# Fitting a nanobody to a sigma factor

The surface this nanobody covers is a patch of helices and loops, where arginine and lysine side chains lie among polar and hydrophobic ones. It belongs to a sigma-70 family RNA polymerase sigma factor from Eubacteriales.

Target sequence: MSDAIDGDGDGNSLSLMDTISVDDDMLEELDARDACIQVRECVKKCLDAREAAIITLRYGLNDRKPLTQREVAAKCGISRSYVSRIEKKALKKLETAMGTQR

Starting nanobody: QVQLQESGGGLVQAGGSLRLSCAKSGRTSSVHAMGWFRQAPGKEREFVAAIFLRSGIANYADSVKGRFTILRDKGMNTAYLQMNSLEPEDTAVYYCAAASIPSDDEEEYDFWGQGTQVTVSS

Computed backbone of the complex, before any changes:
């Protein structure tokens, strides 16, 4: 197990990367480690604070277990539908940012 | 329009196993997640499992963790629910659902199958 390098969040970063892929070839062209680094940078640079918080919780980028939409809603004191709306907006922003960096 | 067709349900003895299948067809380019929900007699429909189709990463309800596994095929047109160590409490109609992102809330899912009956006898 590559715990020191991958940390707890590399599988979670790859899950997020799969979610934002615009086509099948995007993930095949990226090294898994590079993809994890790029997606975390995009979360920092491309999302506003609310979007980043929700994505971090939903996909476990804080090295904790990813939360479901209902769990994020409860933790943040907002509706599940609002979580869904913000998550989709954030994913689209990440998809665009990752696509244009190629 | 996305169409979902479940199969694989049936009668099984407690402790047994079943595998459910759900094939999606039609205009599916916006579908990136599939999930399974179930409704037992007299109860509300509840989340069972959901999967990201590209990655295969999955989430499970606590009641089925360690016993059920959600899978998908390479072509991303079929999701499976492998159900092991079945208990009478697992008796329900199992529904396949599809959405752009996975969720434990049925409201996220835009497309639903008609359901397949699973009956676990003691």
């Amino acid at each position: 197990m590559s715990d020191a390098i991958d940390g707890d969040g590399d599988g979670n970063s790859l899950s997020l990367m799969d979610t934002i892929s615009v086509d099948d070839d995007m993930l095949e062209e990226l090294d898994a480690r590079d993809a994890c680094i790029q997606v975390r940078e995009c979360v920092k640079k491309c999302l506003d604070a609310r979007e980043a918080a929700i994505i971090t919780l939903r996909y476990g980028l804080n090295d904790r277990k990813p939360l479901t939409q209902r769990e994020v809603a409860a933790k943040c004191g907002i509706s599940r539908s609002y979580v869904s709306r913000i998550e989709k907006k954030a994913l689209k922003k990440l998809e665009t940012a990752m696509g244009t960096q190629r | 329009q996305v169409q979902l067709q479940e199969s694989g349900g049936g009668l099984v003895q407690a402790g047994g196993s079943l595998r459910l299948s759900c094939a999606k067809s039609g205009r599916t380019s916006s579908v990136h997640a599939m999930g399974w929900f179930r409704q037992a007699p007299g109860k509300e429909r509840e989340f069972v499992a959901a999967i990201f189709l590209r990655s295969g990463i999955a989430n499970y309800a606590d009641s089925v963790k360690g016993r059920f596994t959600i899978l998908r095929d390479k072509g991303m047109n079929t999701a499976y629910l492998q159900m092991n160590s079945l208990e009478p409490e697992d008796t329900a109609v199992y529904y396949c659902a599809a959405a752009s992102i996975p969720s434990d809330d049925e409201e996220e899912y835009d497309f639903w199958g008609q359901g397949t009956q699973v009956t676990v006898s003691s």

All structures and outcomes here are computed predictions, so experiments might tell a different story. Residues are numbered sequentially along each chain, without an antibody numbering scheme. Each step makes a substitution in the parent, the best binder so far, which is replaced only when a variant outranks it.

## 1. S100→D

What does a negative charge do at this position in the binder's CDR3 loop?

Prediction: The variant ranks lower. Serine only grazes target K88. Aspartate could in principle pair with that lysine, but no reliable binding pose emerges, and the contacts do not explain why.

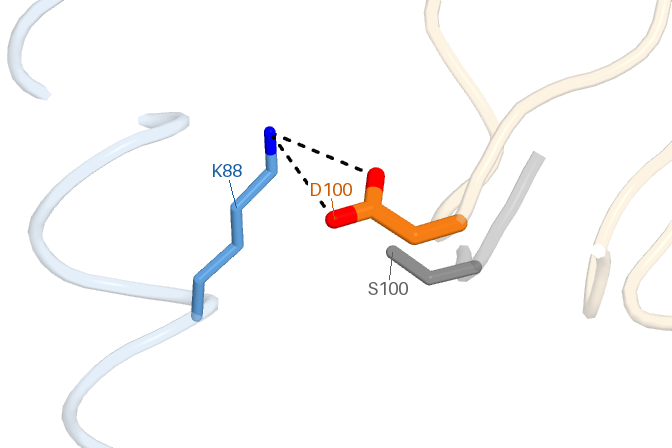
S100→D beside target K88, with the old side chain gray, the new one orange and target residues blue. The close-ups each come from a single predicted structure, whose polar contacts are dashed; the discussion ignores those that don't recur across predictions.

## 2. I57→T

How does a smaller, more polar residue fare in CDR2?

Prediction: This design is expected to be a much weaker binder. Isoleucine merely brushes target S15, yet the threonine variant cannot be placed with confidence. So faint a contact hardly accounts for the loss.

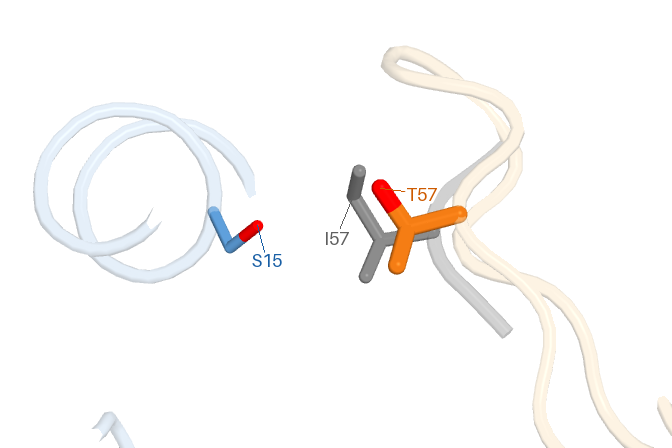
I57→T near target S15.

## 3. E108→D

What happens when this CDR3 acid is shortened by one carbon?

Prediction: It ranks far lower. Glutamate forms salt bridges with target R80 and K88 and hydrogen bonds with Q69 and S84. Aspartate yields no dependable pose, probably because it cannot reach these partners together.

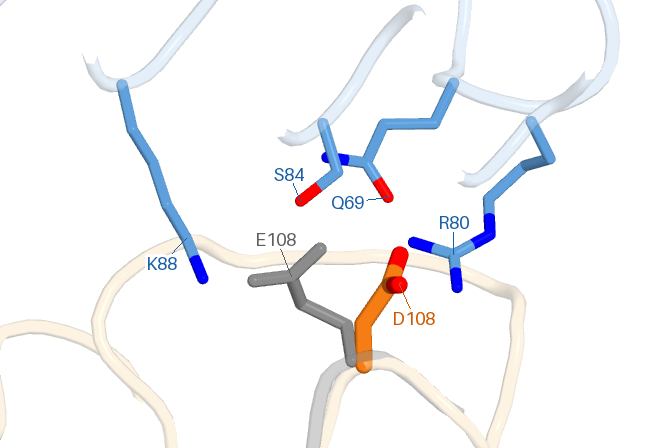
E108→D on the parent's pose, with target Q69, R80, S84 and K88.

## 4. E108→L

How does leucine compare at the same position?

Prediction: The substitution is predicted to be very harmful. Leucine's side chain can make neither salt bridges nor hydrogen bonds, a likely reason that no convincing complex forms at this polar site.

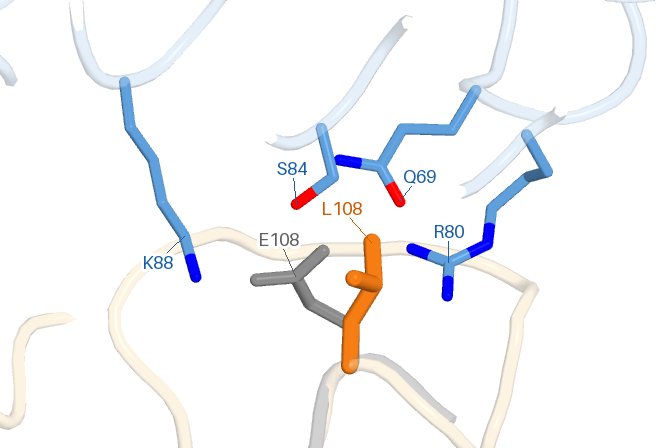
E108→L on the parent's pose, among target Q69, R80, S84 and K88.

## 5. D104→Q

What if a longer, neutral amide replaces this CDR3 aspartate?

Prediction: Expect a much weaker binder. Aspartate nestles against target T68 and R70, hydrogen bonding to T68 and the R70 backbone. Glutamine leaves the pose uncertain, and either its length or its lack of charge could be responsible.

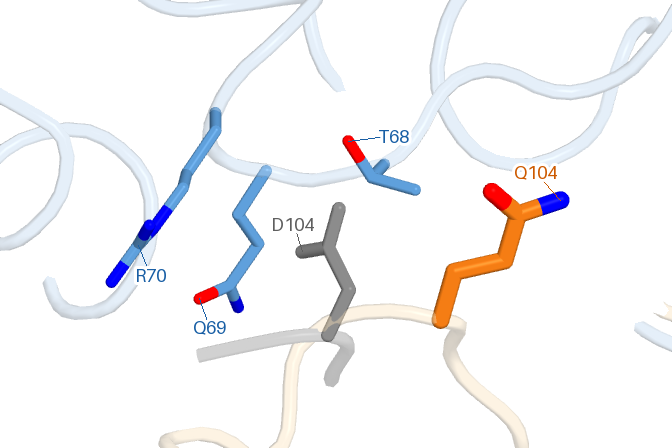
D104→Q beside target T68, Q69 and R70.

## 6. S103→H

What does a histidine ring do one residue earlier?

Prediction: The design ranks far below the parent. Serine lies against target Q69 and hydrogen bonds to it. Histidine gives no trustworthy pose, perhaps because the ring needs more room.

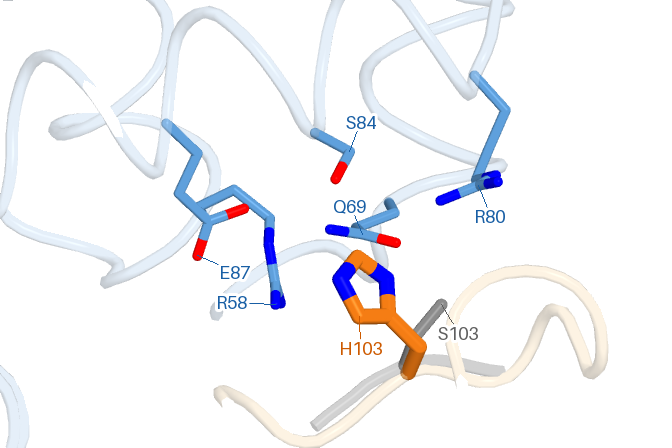
S103→H on the parent's pose, with target R58, Q69, R80, S84 and E87.

## 7. D104→E

Suppose binder position 104 grows longer but keeps its charge?

Prediction: This is predicted to be very harmful. No clear arrangement replaces aspartate's hold on target T68 and R70. Together with glutamine, the result suggests that these hydrogen bonds need a short side chain.

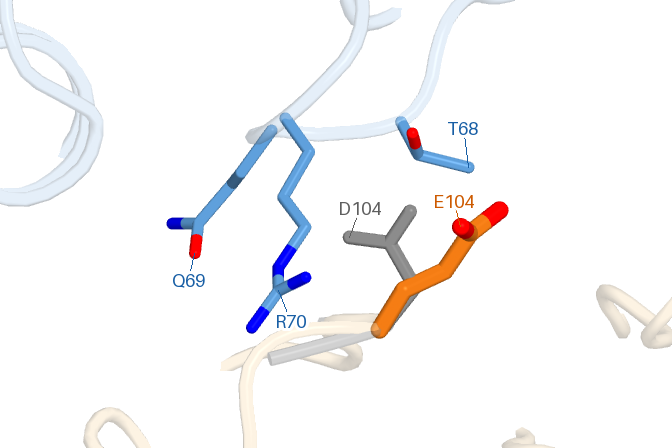
D104→E on the parent's pose, near target T68, Q69 and R70.

## 8. S103→N

How does asparagine serve in place of serine?

Prediction: It ranks much lower. Although an amide could hydrogen bond to target Q69 as serine does, the binder finds no definite position. Asparagine and histidine are both larger than serine, so space may be limiting.

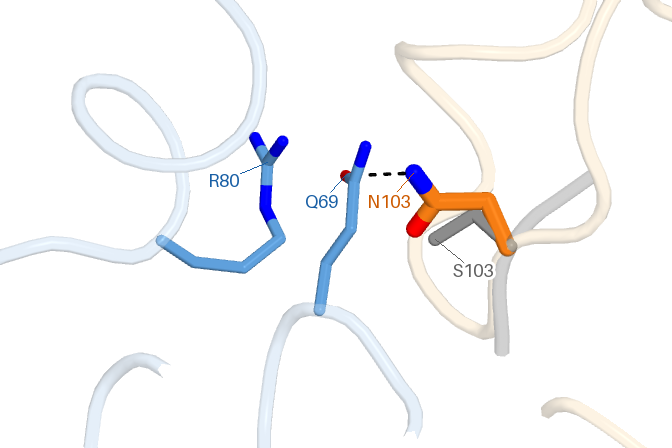
S103→N with target Q69 and R80.

## 9. E107→K

What follows from reversing a charge in CDR3?

Prediction: A far weaker binder is expected. Glutamate forms a salt bridge with target R80, whereas lysine would presumably repel it. The variant has no reliable pose.

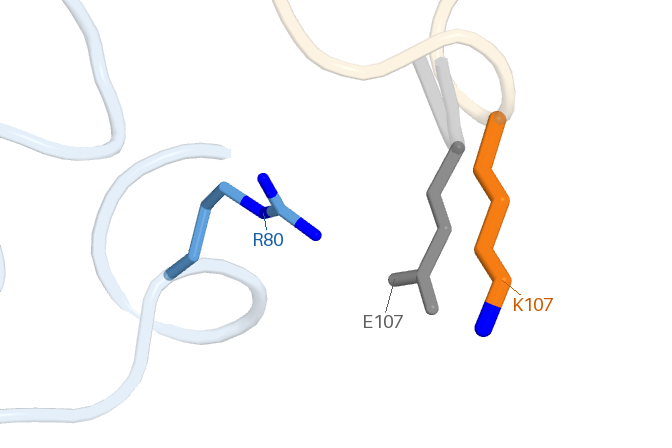
E107→K near target R80.

## 10. S55→F

What happens when a small CDR2 residue becomes aromatic?

Prediction: The variant ranks far higher and becomes the parent. Serine rests against target D18; in a shifted pose, phenylalanine meets target A35 and V39. Binder F52 exchanges target T19 for L91, and binder I57 settles against target Y59 and P66.

Binder R54 loses its salt bridge to target D24, and binder S103 no longer packs closely with target Q69. The newly buried hydrophobic surface plausibly outweighs these losses.

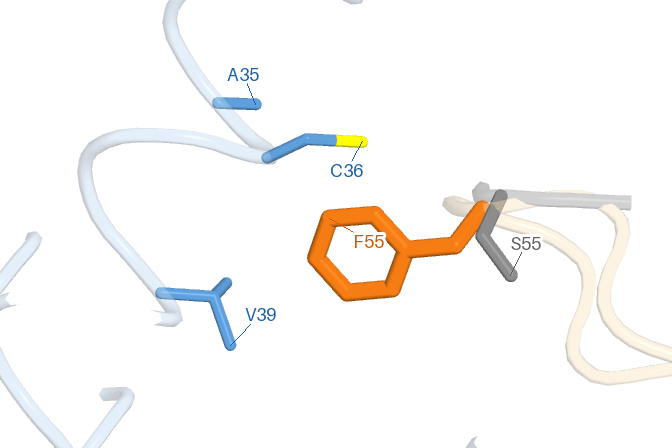
S55→F with target A35, C36 and V39, the earlier binder overlaid on the variant's pose.

## 11. S100→D

With binder F55 in place, how does this aspartate fare?

Prediction: It again ranks lower. Aspartate now presses against target K88, which serine only skims, but the pose moves and binder F52 loses contact with target Y59. That aromatic contact may be worth more than closeness to the lysine.

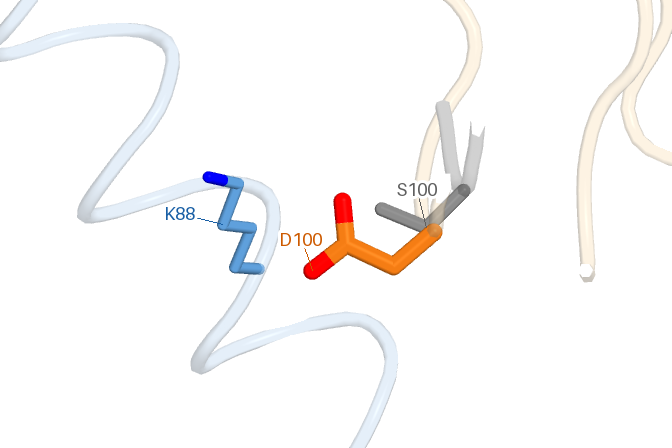
S100→D next to target K88.

## 12. E108→D

What does the shorter acid do in this parent?

Prediction: It is still predicted to be very harmful. Glutamate lies along target R80, pairs with the charges of R80 and K88, and hydrogen bonds to S84. Aspartate produces no credible pose, again pointing to insufficient reach.

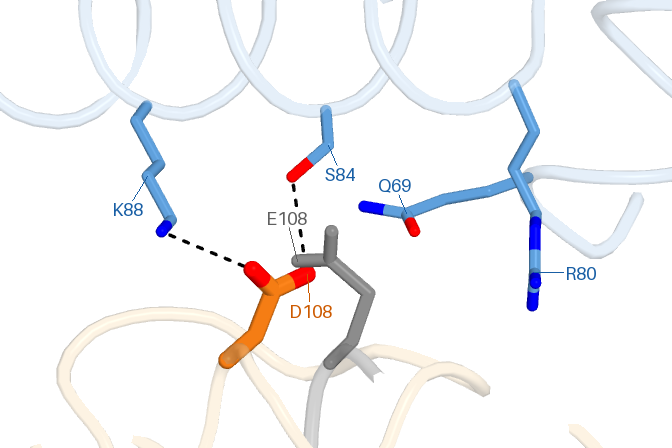
E108→D among target Q69, R80, S84 and K88.

## 13. E108→M

And what of methionine, which is long, flexible and uncharged?

Prediction: The design ranks far lower. Methionine makes no lasting contact in place of glutamate's polar network. As the pose shifts, binder R72 gains a backbone hydrogen bond to target E28, but binder N59 loses its bond to the target P66 backbone, and binder D105 its salt bridge to target R70. Position 108 appears to need both length and charge.

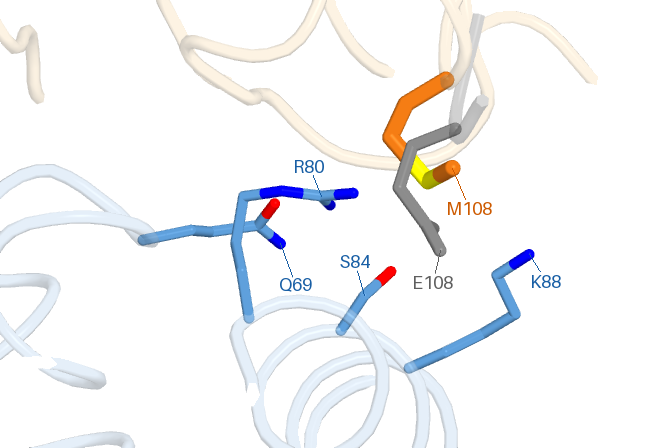
E108→M with target Q69, R80, S84 and K88.

## 14. P102→N

What if the CDR3 proline gives way to a flexible, polar residue?

Prediction: The result is expected to be a much weaker binder. Proline's backbone hydrogen bonds to target R58. Asparagine could offer the same carbonyl, yet its pose is unresolved, suggesting that the ring holds the loop in shape.

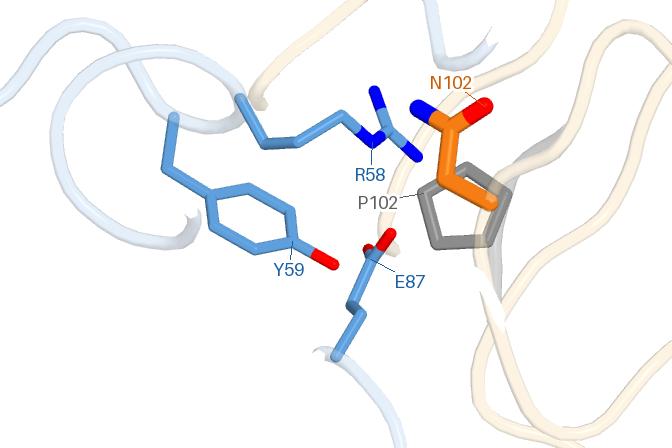
P102→N on the parent's pose, with target R58, Y59 and E87.

## 15. D104→F

How does an aromatic ring suit binder position 104?

Prediction: It ranks far lower. In this parent, aspartate adds a salt bridge with target R70 to its hydrogen bonds with T68 and R70. Phenylalanine gives no dependable complex, probably being too bulky and nonpolar.

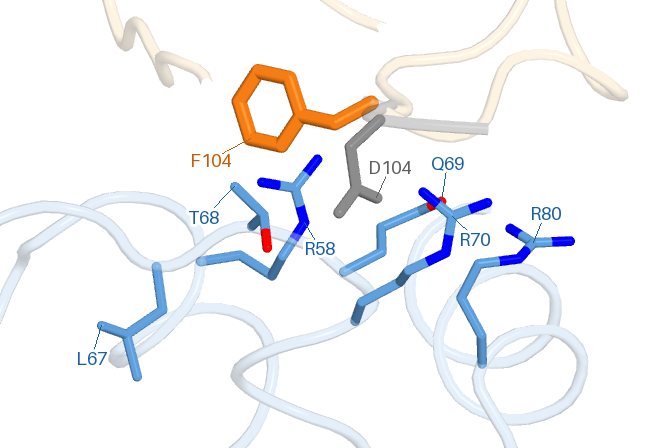
D104→F on the parent's pose, near target T68, Q69 and R70.

## 16. F52→W

What comes of enlarging this CDR2 aromatic residue?

Prediction: The change is predicted to be very harmful. Tryptophan keeps phenylalanine's contacts with target Y59 and L91, adds V39 and L94, and hydrogen bonds to E95. The pose shifts, bringing binder R54, L71 and D104 to target M98, E28 and the Q69 backbone, respectively.

However, binder I57 and N59 lose their links to target P66, and binder D105 loses its salt bridge to target R70. The larger ring seems to win contacts at the expense of more valuable ones.

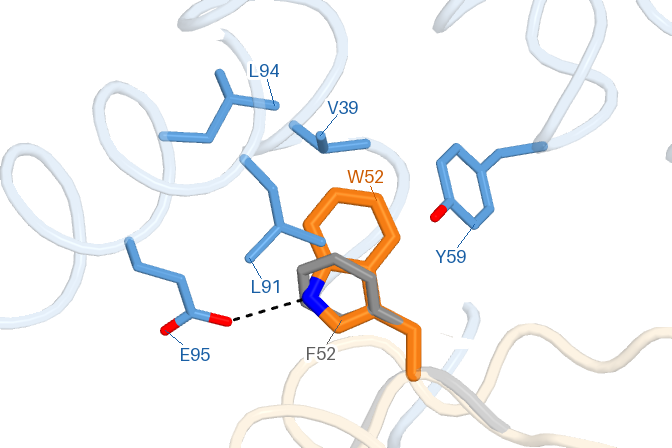
F52→W with target V39, Y59, L91, L94 and E95, the earlier binder overlaid on the variant's pose.

## 17. P102→L

How does a hydrophobic replacement for proline compare?

Prediction: It ranks far below the parent. No well-defined pose remains to support the backbone bond to target R58. Since polar and nonpolar replacements both suffer, proline's rigidity is probably what matters.

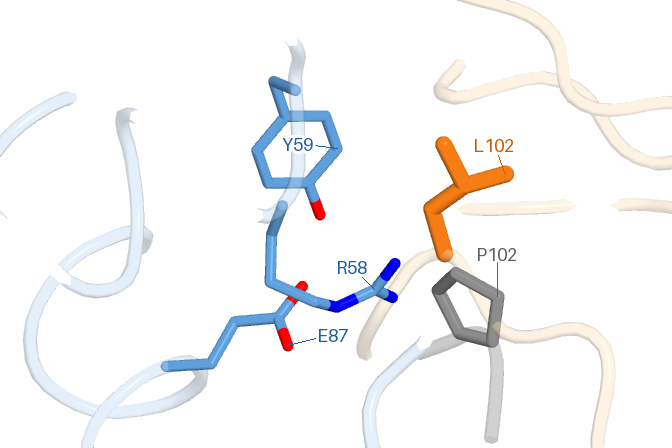
P102→L beside target R58, Y59 and E87.

## 18. I57→T

What does threonine do here alongside binder F55?

Prediction: This variant is expected to be a stronger binder, and it is kept. The pose shifts, but threonine lies against target Y59 and P66 just as isoleucine does, so the contacts leave the gain unexplained. The contrast with step 2 may reflect this position's new neighbours.

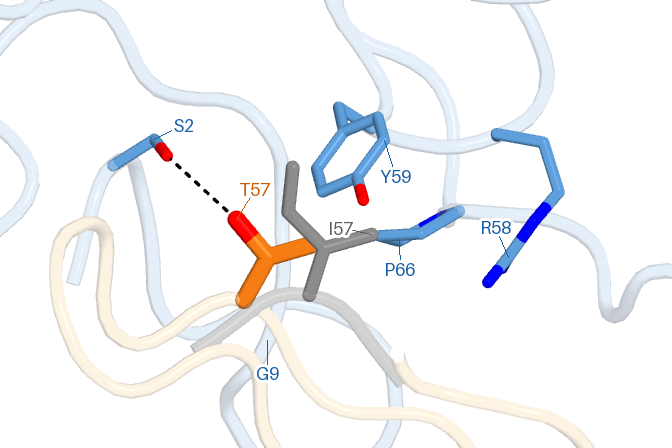
I57→T with target R58, Y59 and P66.

## What this target wants

The best design carries S55→F + I57→T and ranks far above the start.

Final nanobody: QVQLQESGGGLVQAGGSLRLSCAKSGRTSSVHAMGWFRQAPGKEREFVAAIFLRFGTANYADSVKGRFTILRDKGMNTAYLQMNSLEPEDTAVYYCAAASIPSDDEEEYDFWGQGTQVTVSS

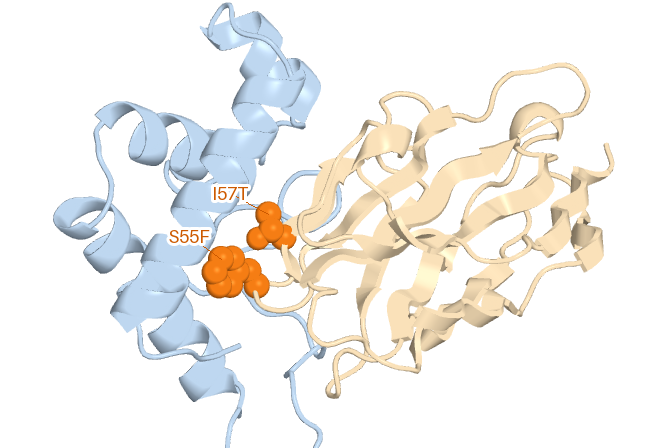
The final complex, with the target pale blue, the binder pale orange and the side chains from S55→F + I57→T as orange spheres.

In CDR3, the predictions favor acids of particular lengths: short D104 at target T68 and R70, and longer E108 at target R80, S84 and K88. They also favor rigid P102 near target R58 and small, polar S103 at target Q69. Binder D105 pairs with target R70 and R80, and binder I101 rests on target S84, E87 and K88, though neither is varied here.

In CDR2, they favor phenylalanines at 52 and 55 over the hydrophobic patch of target V39, Y59 and L91. Threonine at binder position 57 is predicted to be helpful only once F55 is present.

The predictions argue against resizing or neutralizing binder D104 and E108, enlarging S103 or F52, replacing P102, or placing aspartate at 100 or lysine at 107. Added contacts are best judged by what they do to the rest of the interface.